Researcher: A methionine begins the target chain and sits right in the binding site. The target is a nitrogen fixation protein from Candidatus Thiodictyon syntrophicum: MKIAIATKDYTRVAGHAGQARHWLLYDSEAQGPQPVRVELPKAQVFHHWEGEGPHPLDGICAIVAGSAGEGFRRRMAKQGVELLLTGEPDADRALRSVLSGEVLPDPGFDPGMLLCRLRDLFSKH

The starting binder is a nanobody: QVQLQESGGGLVQPGGSLRLSCAASGTNFSRSLMGWYRQAPGKERELVASILSNGRTNYAESVEGRFTISRDNVKNTLYLQMNSLKPEDTAMYYCRDVIRNSWGQGTQVTVSS

Here is the predicted structure of the unmutated complex.
Amino acid sequence: MKIAIATKDYTRVAGHAGQARHWLLYDSEAQGPQPVRVELPKAQVFHHWEGEGPHPLDGICAIVAGSAGEGFRRRMAKQGVELLLTGEPDADRALRSVLSGEVLPDPGFDPGMLLCRLRDLFSKH
Amino acid sequence: QVQLQESGGGLVQPGGSLRLSCAASGTNFSRSLMGWYRQAPGKERELVASILSNGRTNYAESVEGRFTISRDNVKNTLYLQMNSLKPEDTAMYYCRDVIRNSWGQGTQVTVSS
Repeated sequence: MKIAIATKDYTRVAGHAGQARHWLLYDSEAQGPQPVRVELPKAQVFHHWEGEGPHPLDGICAIVAGSAGEGFRRRMAKQGVELLLTGEPDADRALRSVLSGEVLPDPGFDPGMLLCRLRDLFSKH
Repeated sequence: QVQLQESGGGLVQPGGSLRLSCAASGTNFSRSLMGWYRQAPGKERELVASILSNGRTNYAESVEGRFTISRDNVKNTLYLQMNSLKPEDTAMYYCRDVIRNSWGQGTQVTVSS
């Protein structure tokens, strides 16, 4: 099975999965050290990805992230990819928790997302 | 729509053995990460053991060497073999699909003389 962690810099869990460029990829069937670091080309960041051809994260069953938009969540659900949202800030700990079966912490408050939502509300009115 | 049904709990004397089963449906069991958890009265639910799709296992220290988690991907069934049972193993035991965060209803294990 393959599990991907959305990260800011391979060490911290990213707060927005659809925009993440740096990922940790765990593959239970792979030989060698796990996880591996994956940097997505800009066109293959999920926000920009149109879904044609091979993708570096093909075959994942789950994504771990701090947050994700509803559009991204629906897209992952359609592809059979589980989206695990967590407040755990350390990417290696998040992966270890999933693999051991420990319950991940709930998503934390993100002031940047709150401010972005308020800005959107004012912009549209 | 994952459904998990535990069975095999019961009353057993110290030093005895039980085998728990968890029948799974509504999931791709062969690709699932599965776990057994337990909750004793007045305590928080704790991980007992987990098993990856490739068969790699993890155990709580309190049960290592006494309990064995296993899976049957043909029958879509998770197992927990519990040997050398102690009174402190008394709890409600739960099956979980870790990735989908889905829980069974639980089966009671009571270890008492």

How do they meet?

Modeller: All structures and binding effects here are computed, not measured. Numbering is sequential along each chain, with no antibody scheme. Binder Leu33 and Leu52 rest against target Met1 and Leu99. Binder Tyr37 and Arg96 hydrogen-bond to the target backbone at Gly101, and binder Ser50 does so at target Ser100.

Researcher: In the binder, Leu33Gln/Arg96Lys changes the CDR1 contact with target Met1 and Leu99 and the CDR3 bond to target Gly101. Keep or toss?

Modeller: Toss; predicted binding worsens, and no reliable pose emerges. Glutamine may be too polar for that patch, or lysine a poor stand-in for arginine.

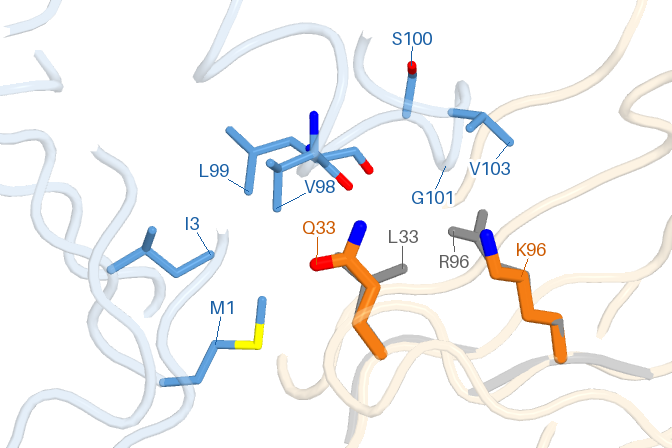
Leu33Gln/Arg96Lys overlaid on the earlier pose, with old side chains gray, new ones orange, and target residues, including Met1 and Gly101, blue. These views use one predicted model apiece and draw its polar contacts as dashes; some don't hold up in repeat predictions, and the text doesn't count them.

Researcher: Does Leu33Met alone, beside target Met1 and Leu99, improve binding?

Modeller: No, it is predicted to bind far worse, with no dependable pose. Methionine is also hydrophobic, so shape or flexibility probably matters here.

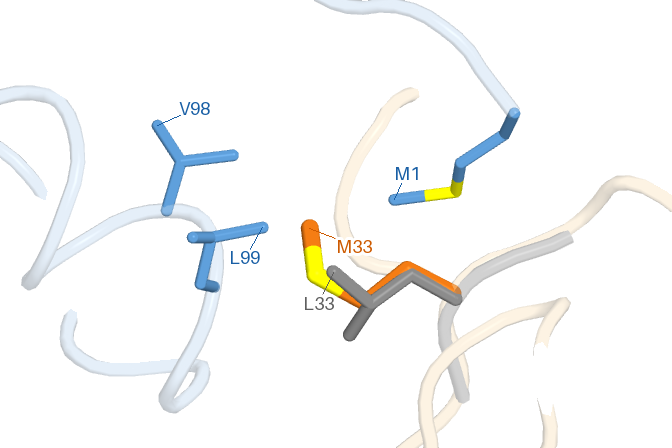
Leu33Met overlaid on the earlier pose, near target Met1, Val98 and Leu99.

Researcher: Leu33Val/Arg56Pro changes that leucine and a CDR2 arginine grazing target Tyr26. What is the expected outcome?

Modeller: Likely improved, so this becomes the baseline. Binder Val33 touches target Met1, while Pro56 has no lasting contact. Binder Val98 gains target Val98 and binder Ile99 gains target Met1, though binder Asn58 loosens from target Ser100. The smaller valine may let CDR3 settle closer, but proline could contribute too.

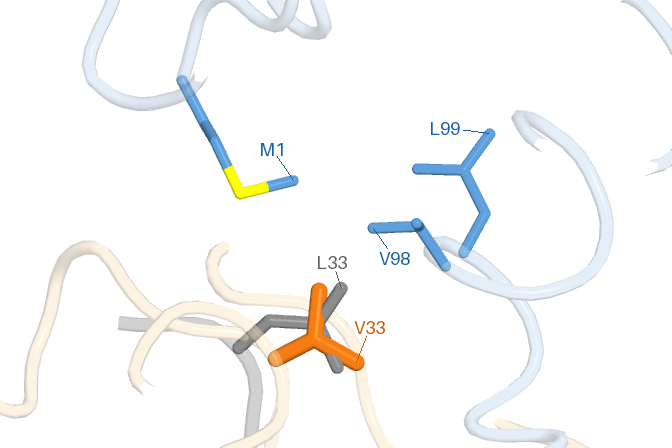
Leu33Val with target Met1, Val98 and Leu99.

Researcher: Ser50Leu/Arg96Leu/Ile99Val replaces two backbone-bonding residues and the isoleucine against target Met1, Ile3 and Glu82. Keep or toss?

Modeller: Toss; modelled binding worsens sharply, and the pose is uncertain. Leucine side chains cannot hydrogen-bond to target Ser100 or Gly101, a plausible cause.

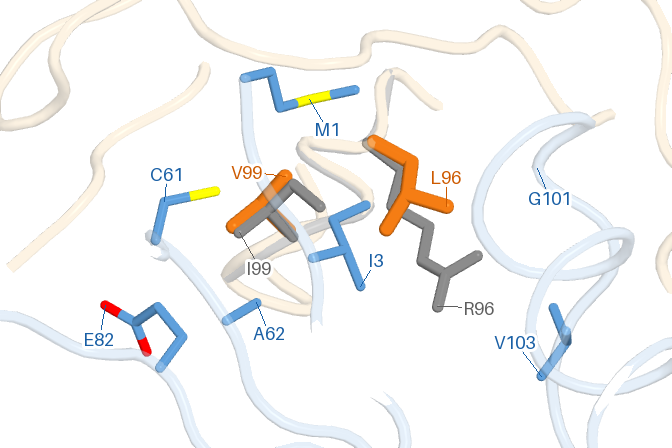
Ile99Val and Arg96Leu overlaid on the earlier pose, near target Ile3, Glu82 and Gly101.

Researcher: Does Leu52Phe, at a CDR2 contact with target Leu99, strengthen binding?

Modeller: No, predicted binding is much weaker, without a convincing pose. A rigid ring probably fits poorly in the space leucine occupies.

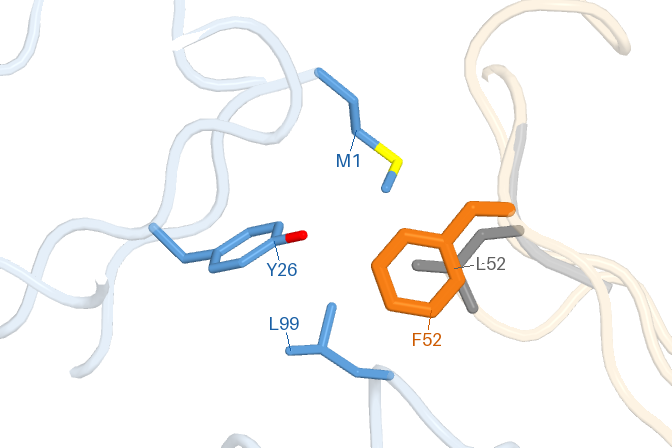
Leu52Phe with target Met1, Tyr26 and Leu99.

Researcher: Val33Phe/Arg96Asn/Arg100Tyr alters the contact with target Met1, a bond to target Gly101 and a salt bridge to target Glu82. What is expected?

Modeller: Likely severely impaired relative to the baseline, with no clear placement. Crowding, shorter reach and lost charge are all possible causes.

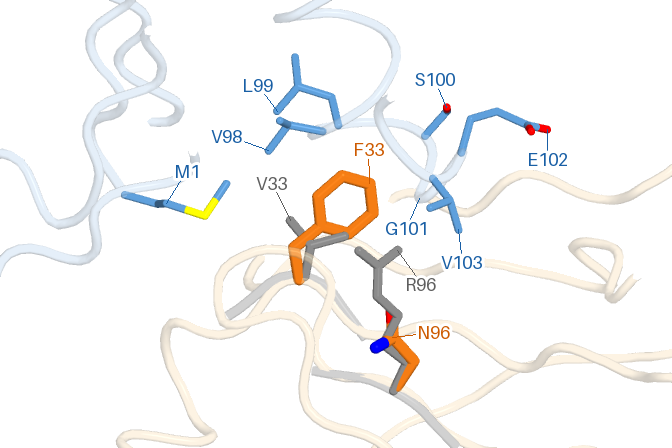
Val33Phe and Arg96Asn overlaid on the earlier pose, near target Met1, Leu99 and Gly101.

Researcher: Ser50Thr/Val98Pro/Ile99Asp changes residues touching target Ser100, target Val98 and Gly101, and the patch around target Ile3, respectively. Keep or toss?

Modeller: Toss; computed binding falls steeply, and the pose is unresolved. Aspartate would put negative charge near hydrophobic residues and target Glu82, while proline might distort CDR3.

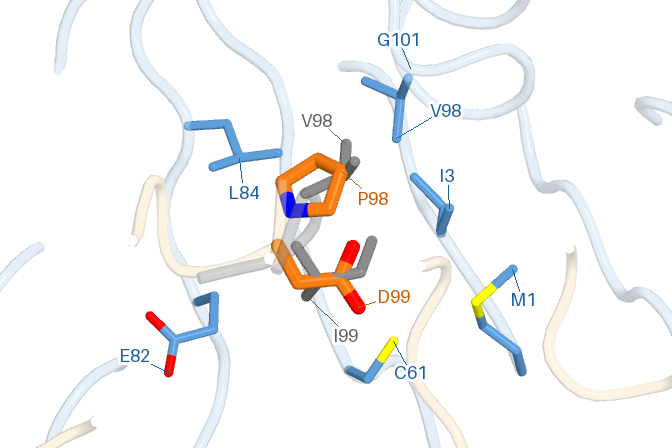
Ile99Asp and Val98Pro overlaid on the earlier pose, near target Ile3, Glu82 and Val98.

Researcher: Does Arg96Leu by itself, replacing the arginine bonded to target Gly101, help binding?

Modeller: No, it is predicted to bind far worse, with no trustworthy pose. This isolates the arginine, suggesting that its long side chain is needed to donate a hydrogen bond to the target backbone.

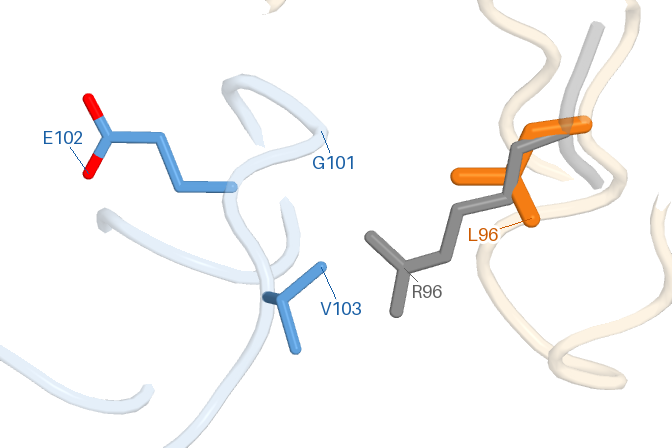
Arg96Leu with target Gly101, Glu102 and Val103.

Researcher: Asn54Arg/Arg100Phe changes a light contact with target Ser28 and the salt bridge to target Glu82. How should it compare?

Modeller: Likely much worse than the baseline, and its placement is doubtful. Phenylalanine cannot pair with glutamate's charge, though the bulky new arginine may also interfere.

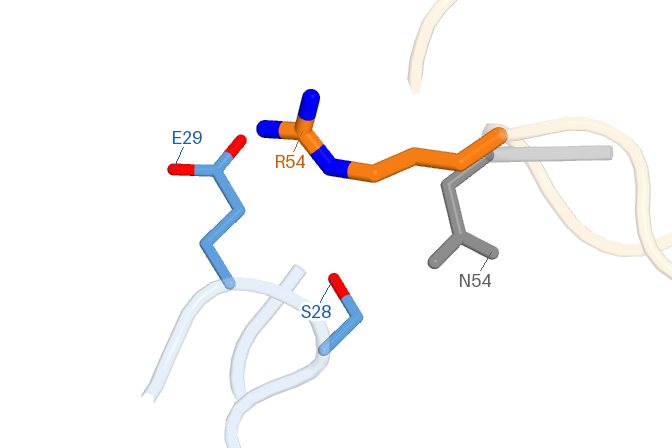
Asn54Arg overlaid on the earlier pose, near target Ser28 and Glu29.

Researcher: Ser50Gly/Asn58Gly/Ile99Pro replaces the serine bonded to target Ser100, an asparagine brushing it, and the isoleucine against target Met1, Ile3 and Glu82. Keep or toss?

Modeller: Toss; predicted binding drops greatly, with no settled pose. The glycines remove a hydroxyl and may loosen CDR2, and proline could reshape CDR3.

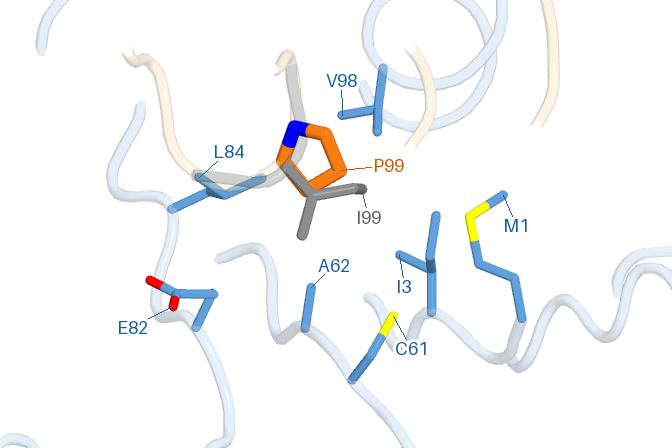
Ile99Pro overlaid on the earlier pose, near target Met1, Ile3 and Glu82.

Researcher: Does Ile99Phe, at that same isoleucine, improve binding?

Modeller: Yes, predicted binding goes up, and this mutant becomes the baseline. The ring keeps target Met1, Ile3 and Glu82 and adds target Cys61, Ala62 and Val98. Binder Arg31 gains target Cys61 and binder Leu52 gains target Met1, while binder Val98 loses target Gly101. Phenylalanine seems to fill a largely hydrophobic hollow more completely.

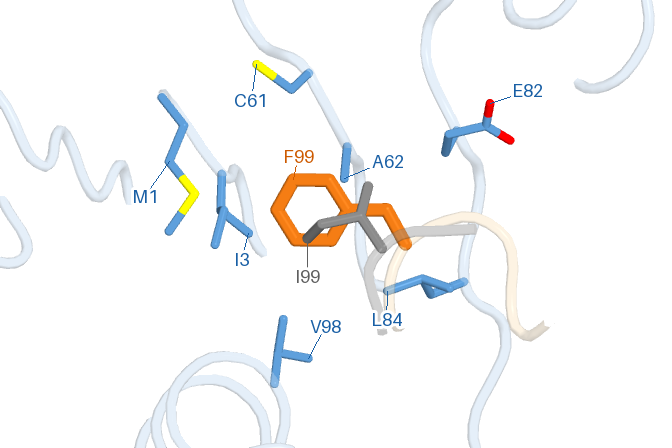
Ile99Phe with target Met1, Ile3, Cys61, Ala62, Glu82 and Val98.

Researcher: Val33Tyr/Leu52Tyr/Phe99Tyr changes three residues that all touch target Met1. What is the expected result?

Modeller: Likely heavily impaired, with no reliable pose. Larger side chains may crowd the methionine, and burying hydroxyls without partners is costly. No single tyrosine can be blamed.

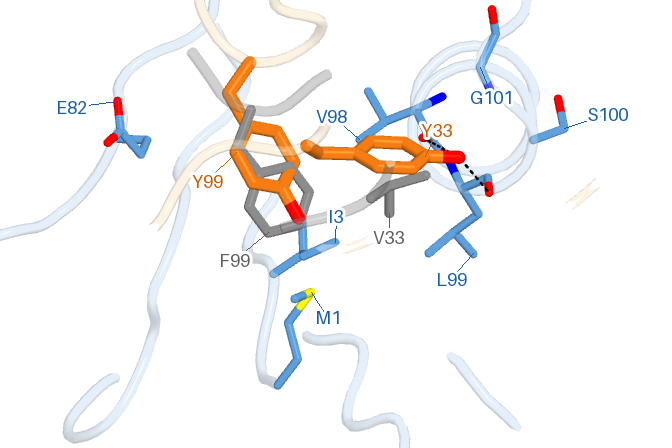
Phe99Tyr and Val33Tyr with target Met1, Ile3, Glu82 and Leu99.

Researcher: Val33Ile, at the valine touching target Met1: keep or toss?

Modeller: Either; predicted binding is about the same, so valine stays. Isoleucine reaches target Met1, Val98 and Leu99, but binder Val98 loses target Val98. The gain and loss may cancel.

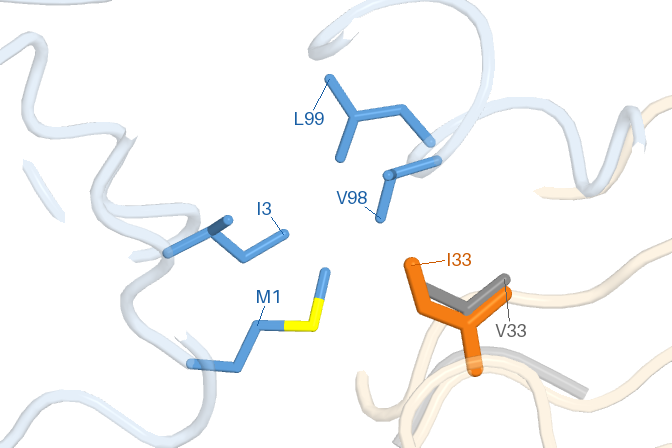
Val33Ile with target Met1, Val98 and Leu99.

Researcher: Binder Asn28 skims target Gly80 and Glu82, while binder Val33 touches target Met1 and binder Ser53 only grazes it. Does Asn28Pro/Val33Ala/Ser53Asp bind better?

Modeller: No, it binds worse in the prediction. Binder Pro28 has no stable contact, and binder Ala33 scarcely reaches target Val98, although binder Asp53 lies against target Met1. Alanine may be too small, or aspartate a poor neighbour for methionine.

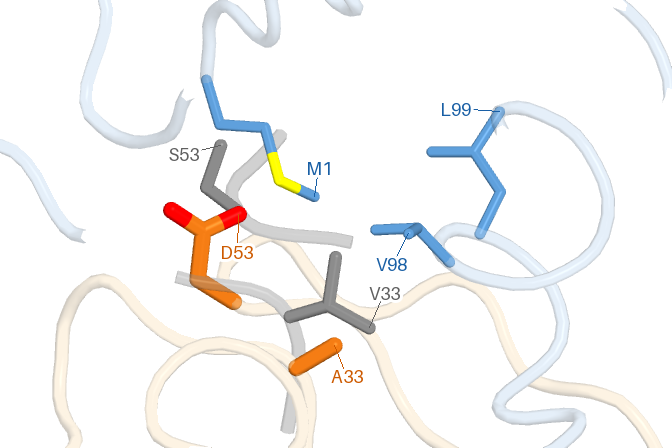
Val33Ala and Ser53Asp with target Met1, Val98 and Leu99.

Researcher: Val98Met changes the binder valine facing the target's own Val98. What is expected?

Modeller: Likely far weaker than the baseline, with an uncertain pose. There is probably too little room for a longer side chain.

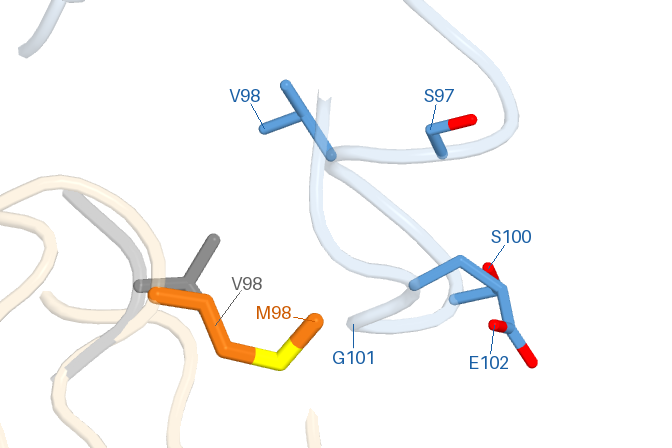
Val98Met overlaid on the earlier pose, near target Ser97, Val98 and Gly101.

Researcher: Ser30Ala/Val33Ile changes a serine with no regular target contact and the valine beside target Met1. Keep or toss?

Modeller: Either; modelled binding is essentially unchanged, and the baseline stays. Binder Ile33 again meets target Met1, Val98 and Leu99. The alanine finds no steady partner and appears neutral.

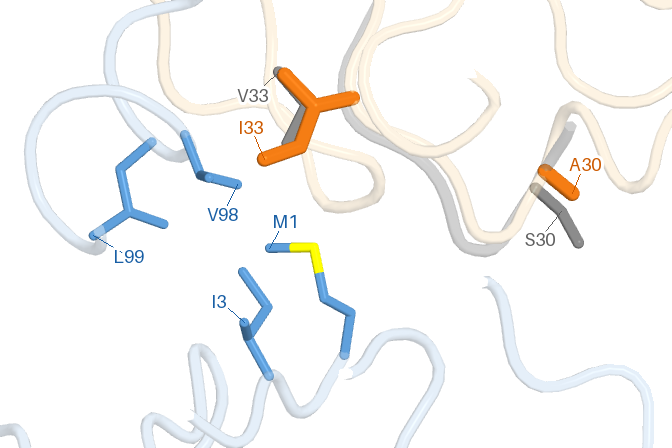
Ser30Ala/Val33Ile with target Met1, Val98 and Leu99.

Researcher: Ser50His/Ser53Val/Arg100Lys alters the bond to target Ser100, a faint contact with target Met1 and packing against target Glu82. Does binding improve?

Modeller: No, it is predicted to be far worse, with no credible pose. Histidine may be too large for serine's place against the backbone, but the other substitutions could share the blame.

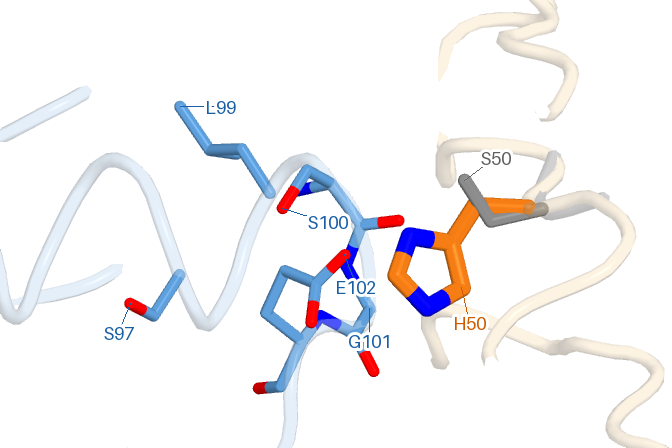
Ser50His overlaid on the earlier pose, near target Leu99, Ser100 and Gly101.

Researcher: Ser30Ala/Ser53Pro/Pro56Arg changes the serine grazing target Met1, at position 53, and two residues without steady contacts. How should it compare?

Modeller: Likely improved, making it the baseline. Binder Pro53 sits against target Met1, which binder Val33 now leaves. The restored arginine brushes target Tyr26, and the alanine still lacks a partner. Proline may stiffen CDR2 and offer the methionine a nonpolar surface, though its effect is not isolated.

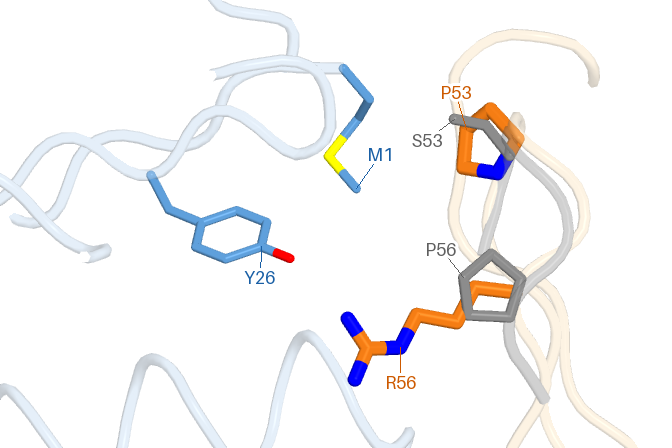
Ser53Pro and Pro56Arg with target Met1 and Tyr26.

Researcher: Which design is best overall?

Modeller: This one, carrying Ser30Ala/Leu33Val/Ser53Pro/Ile99Phe: QVQLQESGGGLVQPGGSLRLSCAASGTNFARSVMGWYRQAPGKERELVASILPNGRTNYAESVEGRFTISRDNVKNTLYLQMNSLKPEDTAMYYCRDVFRNSWGQGTQVTVSS

It is predicted to bind far better than the start, with a confidently modelled interface. Binder Asn28, Arg31 and Asn54 hydrogen-bond to target Glu82, the Ile60 backbone and Glu29, respectively. In the framework, Leu47 covers target Gly101 and Glu102, and Trp103 meets target Val103.

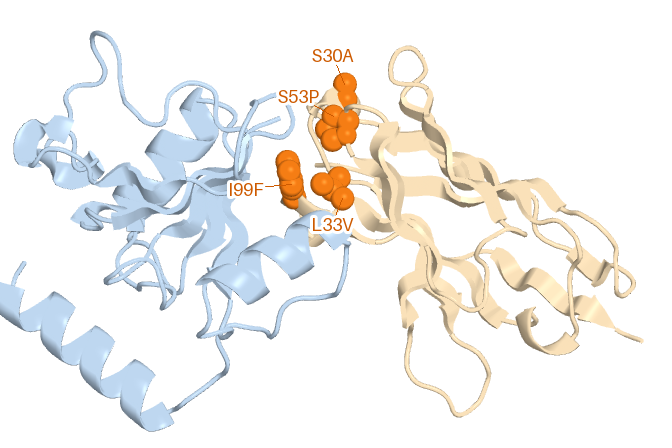
The final complex, with the target pale blue, the binder pale orange, and side chains that differ from the start as orange spheres.

Researcher: What does this target want from a binder?

Modeller: The predictions favor closely fitted hydrophobic side chains around target Met1, Ile3, Val98 and Leu99. On the binder, that means phenylalanine at 99, leucine at 52, valine at 98, valine or isoleucine at 33, and possibly proline at 53. They also favor keeping binder Arg96 bonded to the target backbone. Binder Ser50 and the salt bridge from binder Arg100 to target Glu82 look worth retaining, though they change only alongside other substitutions, and the backbone bond from binder Tyr37 is untested.

The predictions argue against methionine at binder position 33 or 98, phenylalanine at 52 and leucine at 96, and less directly against proline or aspartate in the CDR3 contacts. Extra bulk clearly pays only at 99, where the target appears to have room for a ring.